The target is a bacterial isochorismatase-like domain-containing protein.

Target sequence: MRDMRNIWRGAAAAAGALIIAFAASSAATDILNDWDTVKPPPKPELKAVTLEPSTTALLILDMMKQNCGARPRCVATVPNVKRLHDAARAAGAMVWYSFVGAGQPTPADMVDQGFAAHEGEWSRTGGPDKFLGSNLEEKLKARGIKTTVVCGTSFQGVGIGTGSGLAQRGYKVIIPIDCLSSEDPYMEQYAAWHLFKGGPAVVTSNTTLTRSAMVKF

Starting minibinder sequence: SKGPIPGPALIELAELEAELQRVFAKLEKEYQPFKAKSAAIARRAAAQGGVDESVRQDPDRVRQASAKKRDPLLDRAWAIFRRQEELT

Here is the predicted structure of the unmutated complex.
């Protein structure tokens, strides 16, 4: 008779555990319930790259003064992007710019940051995927580009949106992490992780993380 | 050739970095009102069912006012980057 009461309490405990397990299973599929237990992944290793200039394009995304210049983390990337820009120009690699669509930043807006967009080297488009509403795909195909170096702001916006678009089209995507920025370093962390490891295989298998000083043309 | 950086240059590099952080703080401070005004204009355009010429002219004024405050700060940041490069 002692065991029958224990069986009923055991059944209630099992029903309670089943409710908790069901709630925990629902919680496991609801990221807000797991939020505080998620640990960030370890730091990635960066790879030095040597690039063939005749098939490489440097993409400088949304770094006009009215956008980048208000963002201290973006301003801090300018010397690194300038280093890549000057090296790409000297080697005869393609250079391409995007400008965000509002108002009147012109190609000349980049000159006082140490850049100049030549005729045909740019498009004005407002989205994070710079293939949409631009001449980017036309320019990449016309030059037989196989490898792209992606710089700009924001890392989680244009970095993911355009980087993913490039990878899905079969381009190699070089991500110099000191040439991409967000307003918040958490966004830089998850954007880098998405592109090199956490994202779909078509993205991650085509993406290489590096730094500007580790890129040679 | 990569020699060690001389002591006076190390002092100047530290001072330049401290100033750069103050420039960054000022840029962040100037960004907040620009962001708020731009968001308000976007909400007004959404409520009107699109962007007309009067709404577009408001963004141009906001950008121009922001540039007047931002551009001297950027010029200083650029000068600091150049000097840091010279010292290293």
């Amino acid at each position: 008779m002692r065991d029958m009461r224990n069986i009923w309490r055991g059944a209630a405990a099992a029903a309670g555990a089943l409710i908790i397990a069901f709630a925990a299973s629902s919680a496991a599929t609801d990221i807000l319930n797991d939020w505080d237990t998620v640990k960030p992944p370890p730091k990635p290793e960066l790879k030095a790259v040597t690039l063939e200039p005749s098939t490489t394009a440097l993409l400088i995304l949304d770094m006009m003064k009215q956008n980048c210049g208000a963002r201290p983390r973006c301003v801090a990337t300018v010397p690194n992007v300038k280093r890549l820009h000057d090296a790409a120009r000297a080697a005869g690699a393609m250079v391409w710019y995007s400008f965000v669509g509002a108002g009147q930043p012109t190609p000349a807006d980049m000159v006082d940051q140490g850049f100049a967009a030549h005729e045909g080297e740019w498009s004005r488009t407002g989205g994070p995927d710079k293939f949409l509403g631009s001449n980017l795909e036309e320019k990449l195909k016309a030059r037989g580009i196989k490898t792209t170096v992606v710089c700009g702001t924001s890392f989680q916006g244009v970095g993911i949106g355009t980087g993913s678009g490039l990878a899905q089209r079969g381009y190699k995507v070089i991500i110099p992490i000191d040439c991409l920025s967000s307003e918040d370093p958490y966004m830089e962390q998850y954007a880098a992780w998405h592109l090199f490891k956490g994202g779909p295989a078509v993205v991650t298998s085509n993406t290489t993380l590096t730094r500007s000083a580790m890129v040679k043309f | 050739s990569k020699g060690p950086i001389p002591g006076p240059a190390l002092i100047e590099l530290a001072e330049l970095e401290a100033e750069l952080q103050r420039v960054f703080a000022k840029l962040e401070k100037e960004y907040q009102p620009f962001k708020a005004k731009s968001a308000a204009i976007a909400r007004r355009a959404a409520a009107q069912g699109g962007v007309d010429e009067s709404v577009r002219q408001d963004p141009d004024r906001v950008r121009q006012a922001s540039a007047k405050k931002r551009d001297p700060l950027l010029d200083r940041a650029w000068a600091i980057f150049r000097r840091q490069e010279e010292l290293t």

Every structure and binding outcome described here is a computer prediction, and none has been measured.

## Mutant 1: F81V

F81V, in the binder's second helix, ranks worse than the starting design, which remains the current lead. Valine is smaller than phenylalanine and generally less comfortable in a helix. Neither design can be placed reliably on the target, however, so no particular contact explains the decline.

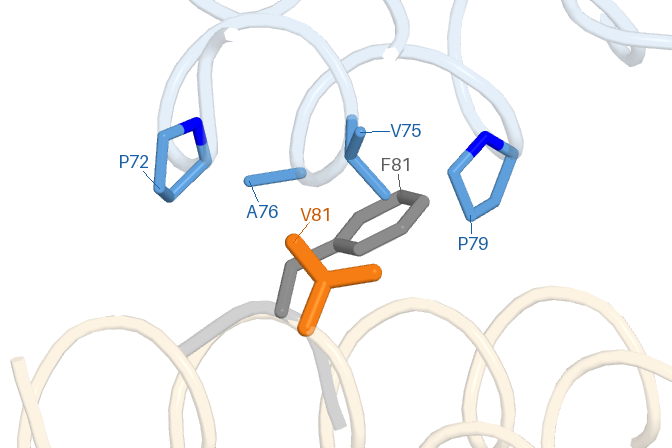
F81V near target Pro72, Val75, Ala76 and Pro79, with the old binder laid onto the new pose, the old side chain gray, the new one orange and target residues blue. In every panel, a dashed line is a polar contact in that particular model; the text follows the consensus of the predictions, so the two can differ.

## Mutant 2: L27I and L74F

Combining L27I in the first helix with L74F in the second is predicted to be damaging. Both positions stay hydrophobic, but one gains a branch next to the backbone and the other a bulky ring. The binding geometry is uncertain before and after, and the two effects cannot be separated.

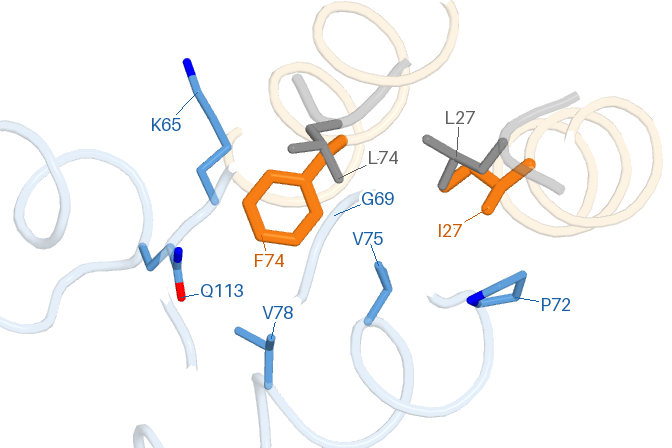
L27I and L74F with target Lys65, Gly69, Pro72, Val75, Val78 and Gln113.

## Mutant 3: F81L

The F81L mutant is predicted to bind worse than the starting design. Leucine is hydrophobic and suits a helix, which suggests that these properties alone cannot replace the phenylalanine ring. There is still no dependable arrangement of the complex against which to check this.

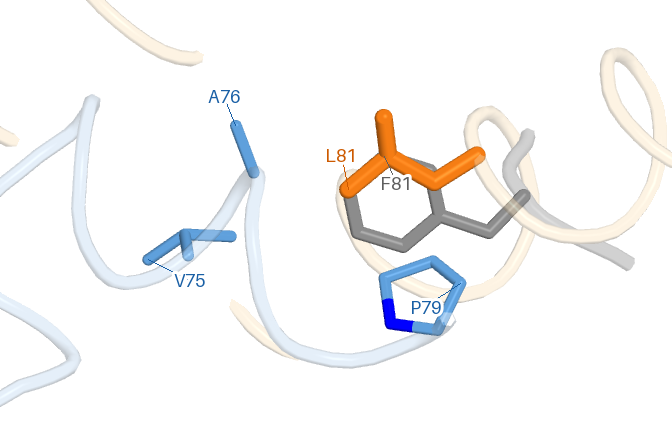
F81L beside target Val75, Ala76 and Pro79.

## Mutant 4: F24Y and F81Y

Together, F24Y and F81Y are expected to reduce affinity. Each helix keeps its aromatic ring and gains a hydroxyl, a group that is costly to bury without a hydrogen-bond partner. That cost could arise at either position, but with the binder's placement unresolved it remains a conjecture.

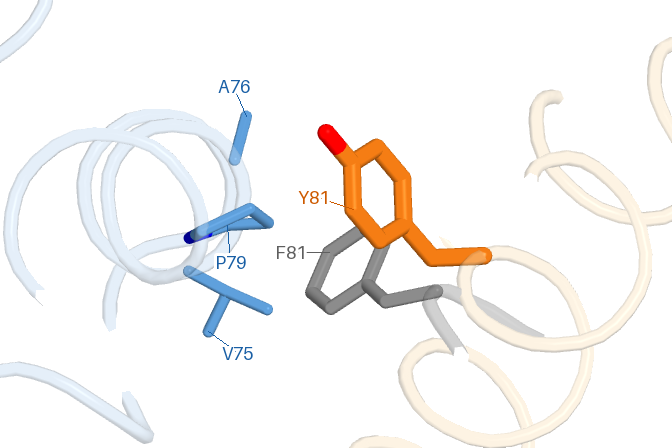
F81Y with target Val75, Ala76 and Pro79.

## Mutant 5: S38M

S38M, in the first helix, ranks better and is carried forward in the current lead. The binder now has a defined position, with its Tyr31 against target Ala70, Arg71 and Glu183 and its Phe81 on target Val75 and Pro79. Met38 itself makes no consistent contact with the target. The benefit may be indirect, since methionine favors a helix more than serine does.

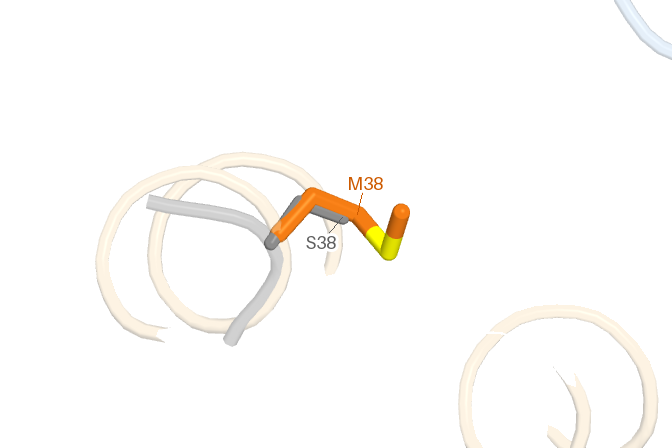
S38M, with the old binder laid onto the new pose and no target residue near enough to draw.

## Mutant 6: Y31N and F81A

The pair Y31N and F81A is predicted to destabilize the complex severely. In the current lead, Tyr31 combines ring packing with a hydrogen bond to target Glu183, while Phe81 covers target Val75 and Pro79. Asparagine and alanine are probably too short for these roles, and the mutant has no reliable placement. Either loss could dominate.

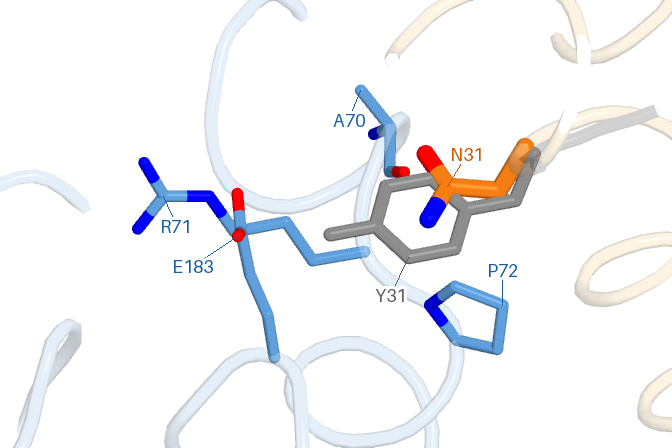
Y31N, laid onto the earlier pose, with target Ala70, Arg71, Pro72 and Glu183.

## Mutant 7: L27H

With L27H, the design ranks far worse. Binder Leu27 only grazes target Gly69, Pro72 and Val75, yet replacing it with histidine leaves the binding geometry undefined. A polar ring is probably ill suited to this nonpolar patch. Even a position in light contact can be sensitive to what occupies it.

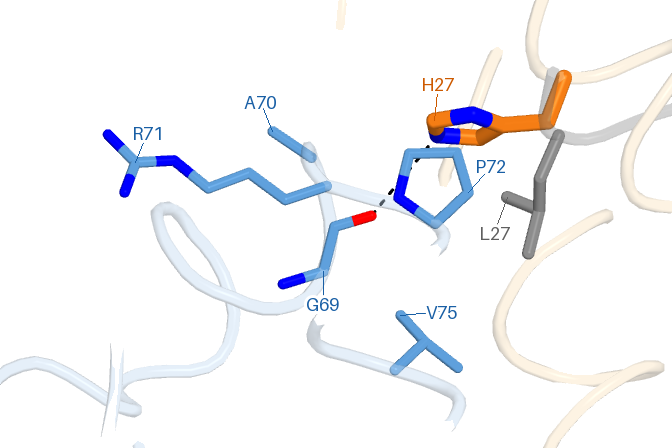
L27H among target Gly69, Ala70, Arg71, Pro72 and Val75.

## Mutant 8: F81D

F81D is expected to reduce affinity sharply. It removes the ring that rests on target Val75 and Pro79, and no clear binding mode remains. Aspartate offers little hydrophobic surface, and holding its charge against these residues would probably mean shedding water with nothing gained in return.

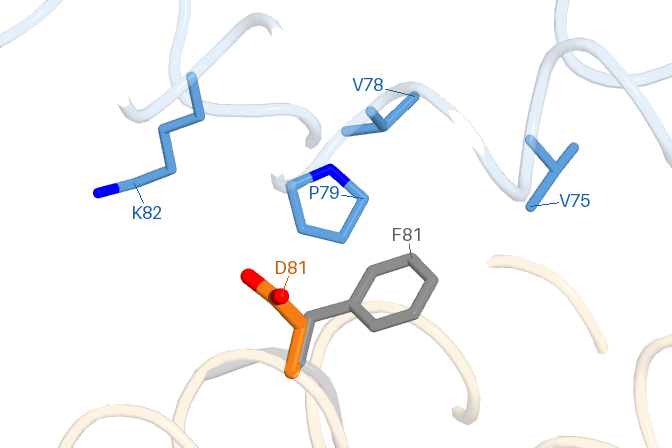
F81D, laid onto the earlier pose, with target Val75, Val78, Pro79 and Lys82.

## Mutant 9: F81Q

F81Q ranks worse than the current lead. The phenylalanine packing against target Val75 and Pro79 again gives way to an uncertain placement. Glutamine is neutral and longer than aspartate, which may explain the smaller penalty, but its amide still seems a poor partner for a hydrocarbon surface.

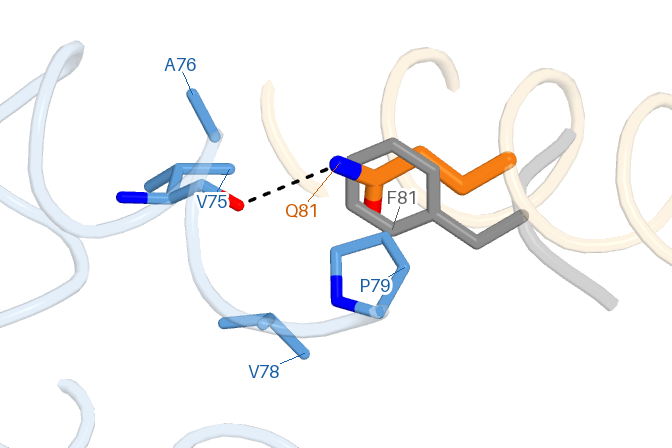
F81Q near target Val75, Ala76, Val78 and Pro79.

## Mutant 10: D71Q

The second-helix mutation D71Q is predicted to be damaging. Binder Asp71 makes only glancing contact with target Lys65, but the glutamine mutant cannot be positioned with confidence. A loose attraction between opposite charges may be lost, although no salt bridge is modelled there.

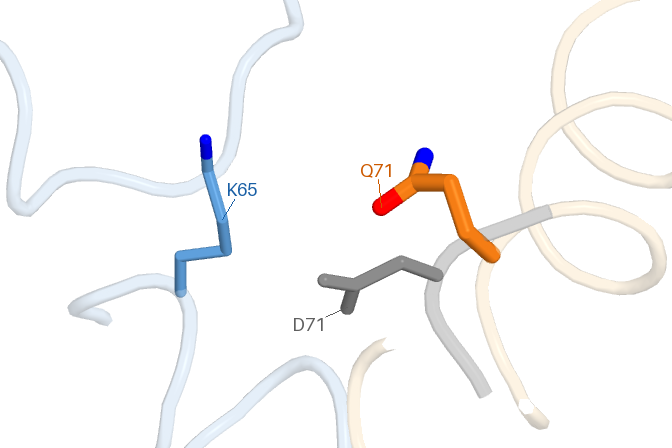
D71Q next to target Lys65.

## Mutant 11: P59Q

P59Q is predicted to be advantageous, and it joins S38M in the current lead. Neither proline nor glutamine holds a steady target contact at this stage, and binder Tyr31 even loses its packing against target Arg71, so the contacts do not explain the gain. Replacing proline restores a backbone amide hydrogen and may let the second helix settle more favorably.

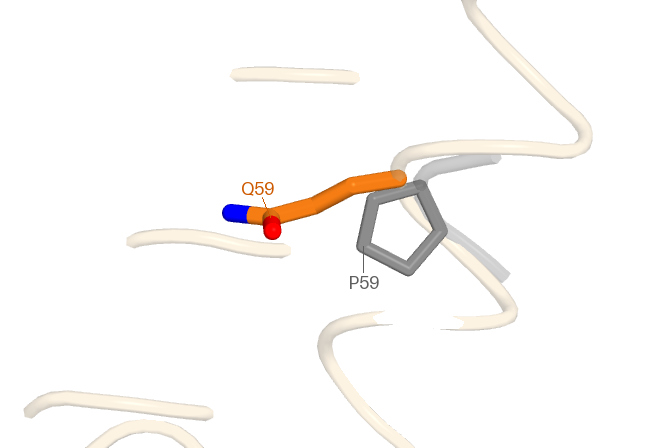
P59Q, with no target residue close enough to be shown.

## Mutant 12: R70Y and F81M

A mutant carrying R70Y and F81M is predicted to bind far worse. Both mutations alter contacts of the second helix: Arg70 lies against target Gly69 and Ala70, and Phe81 against target Val75 and Pro79. A flexible cation becomes a rigid ring, and a rigid ring becomes a flexible chain. The resulting complex is too uncertain to show which exchange matters more.

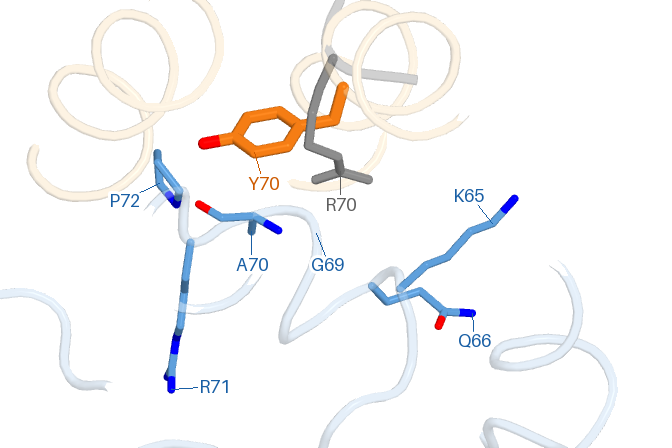
R70Y, laid onto the earlier pose, with target Lys65, Gln66 and Gly69 through Pro72.

## Mutant 13: L27M and S66H

L27M with S66H is expected to enhance affinity greatly, and both enter the current lead. Where Leu27 only brushed target Pro72 and Val75, Met27 packs against them, plausibly because its unbranched chain reaches farther. In the second helix, His66 meets target Ala70, whereas serine had no lasting contact.

Other binder residues adjust. Phe24 gains packing on target Pro72, and Tyr31 leaves that proline to pack and hydrogen-bond with target Arg71. Binder Trp78 loses contact with target Asp112, and binder Asp75 is no longer close to that like charge, which may ease repulsion. Neither mutation can be credited alone.

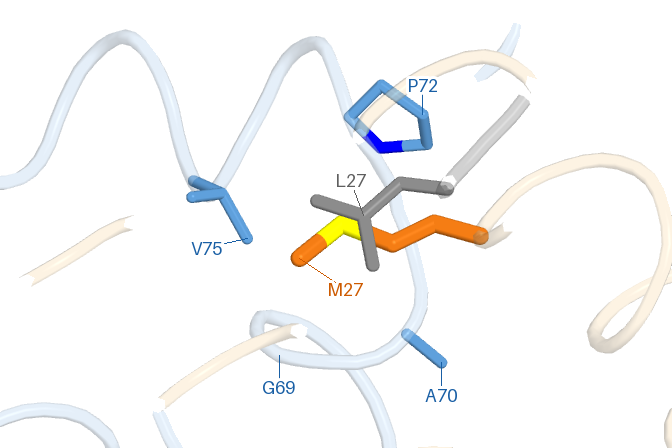
L27M with target Gly69, Ala70, Pro72 and Val75.

## Mutant 14: R70Y

On its own, R70Y is predicted to be highly damaging. Arg70 in the current lead lies along target Lys65, Gly69 and Ala70. Tyrosine instead hydrogen-bonds to the Gly69 backbone and packs against Ala70 and Pro72, and the binder shifts.

Binder Phe24 loses target Pro72, while Tyr31 moves onto that proline and gives up its Ala70 contact and Arg71 hydrogen bond. Binder Glu85 gains a salt bridge with target Lys82 but also approaches the like charge of target Asp86. The new interactions apparently fail to repay the disruption.

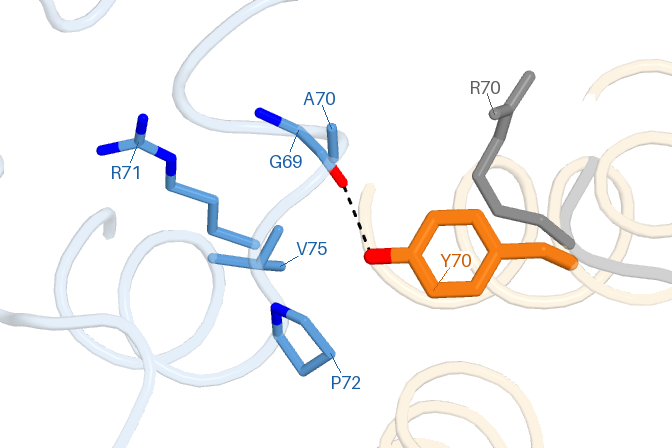
R70Y near target Gly69 through Pro72 and Val75, with the old binder laid onto the new pose.

## Mutant 15: R70E and W78L

The combination of R70E and W78L ranks far worse. Glu70 keeps contact with target Ala70 but not Lys65 or Gly69. Further along the second helix, Trp78 had covered target Val75, Val78 and Val111, whereas Leu78 meets Asp112.

Binder Leu74 picks up target Lys65 and Val111, and Phe81 reaches target Val78. Against this, binder Tyr31 loses its hydrogen bond to target Arg71, and Gln59 and Arg63 both leave target Ala102. The shorter, oppositely charged residue at position 70 is a plausible cause, though this pair does not isolate it.

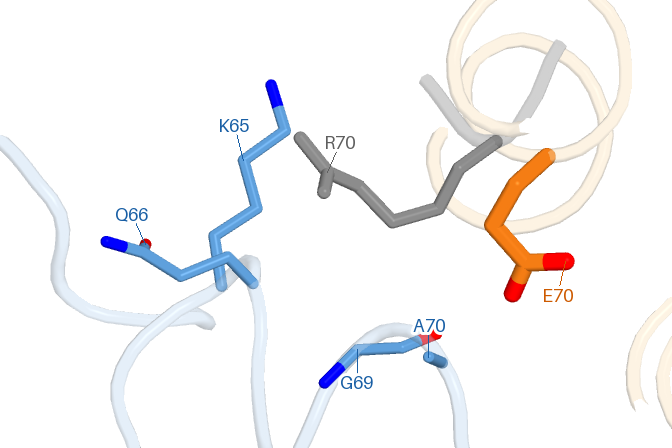
R70E beside target Lys65, Gln66, Gly69 and Ala70.

## Mutant 16: R63L and W78L

Pairing R63L with W78L is predicted to stabilize the complex, and both are kept in the current lead. In the second helix, Leu63 retains arginine's contact with target Ala102 and adds Gln66, suggesting that a compact nonpolar side chain fits there. Leu78 again trades the tryptophan's contacts for target Asp112, as binder Leu74 gains target Lys65 and Val111.

W78L is thus compatible with an improved design, which points to R70E as the likelier problem in the previous mutant. Whether W78L helps by itself is unknown.

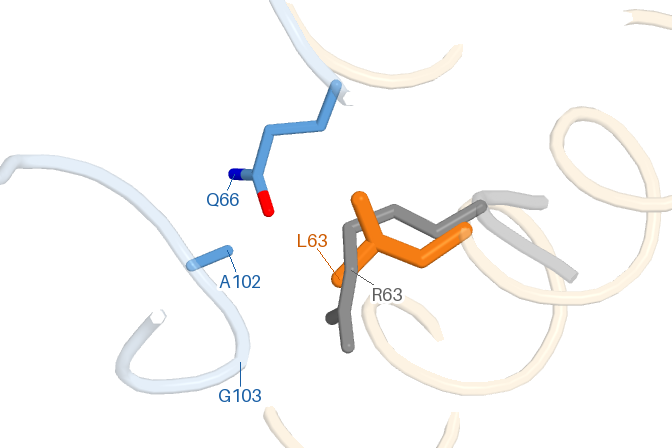
R63L with target Gln66, Ala102 and Gly103.

## Mutant 17: L63Q and H66V

L63Q together with H66V is expected to reduce affinity. Gln63 loses target Gln66 and only skims Ala102, while Val66 does not maintain histidine's contact with target Ala70. Binder Tyr31 also stops packing against target Glu183, as does Gln59 against target Ala102. The interface appears to loosen, with each mutation's share unresolved.

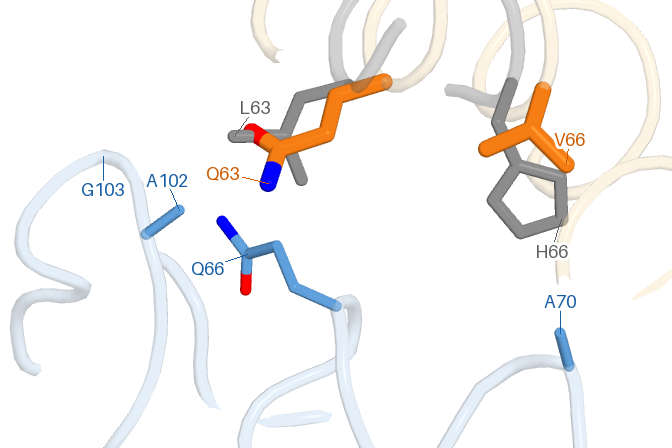
L63Q and H66V near target Gln66, Ala70, Ala102 and Gly103.

## Mutant 18: L63E

The L63E mutant is predicted to bind worse than the current lead. Glutamate still lies against target Gln66 but loses Ala102. This single mutation supports a preference for leucine at position 63, probably because a carboxylate is a poor neighbor for alanine's methyl group.

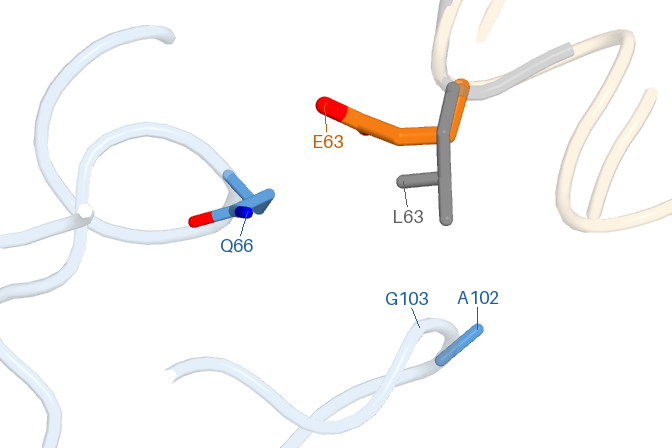
L63E beside target Gln66, Ala102 and Gly103.

## The resulting design

Mutant 16 is the best design overall. It carries L27M, S38M, P59Q, R63L, S66H and W78L, ranks far better than the start, and has a confidently predicted interface.

Final sequence: SKGPIPGPALIELAELEAELQRVFAKMEKEYQPFKAKMAAIARRAAAQGGVDESVRQDQDRVLQAHAKKRDPLLDRALAIFRRQEELT

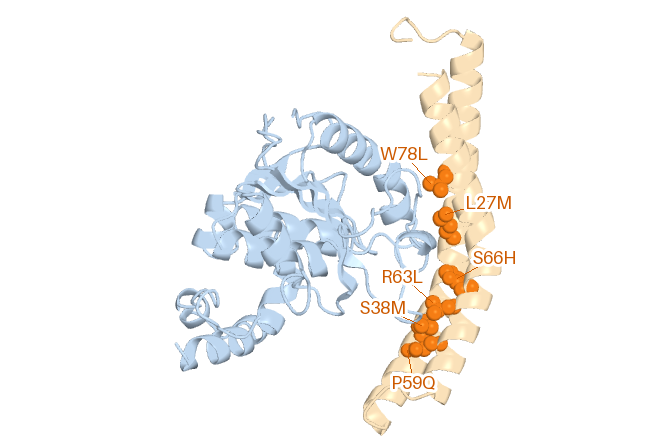
The whole final complex, with the target pale blue, the binder pale orange and side chains that differ from the start as orange spheres.

## What this target wants from a binder

The predictions favor a pair of helices that cover the target's helical patch at Pro72, Val75, Ala76 and Pro79 with nonpolar side chains. Binder Phe24, Met27 and Phe81 do this, and Leu74 extends the cover toward target Lys65, Gly69 and Val111. Phenylalanine outranks every single replacement tried at position 81. Methionine appears to suit position 27, although its gain is shared with S66H.

Around target Ala70, the favored design places binder Tyr31, His66 and Arg70. The tyrosine supplies both packing and hydrogen bonds to target Arg71 and Glu183, the arginine offers a long, flexible chain, and binder Lys35 adds a salt bridge to Glu183. Toward the target loops, the predictions prefer leucine at binder position 63, against Gln66 and Ala102, and aspartate over glutamine at position 71. Binder Gln59 ends up against target Ala102 and Leu78 against target Asp112. Helix-friendly residues at positions 38 and 59 seem useful even without direct contact.

The changes to avoid are polar or charged residues at binder positions 27, 63 and 81, tyrosine or probably glutamate in place of Arg70, and removal of the Tyr31 and Phe81 rings together.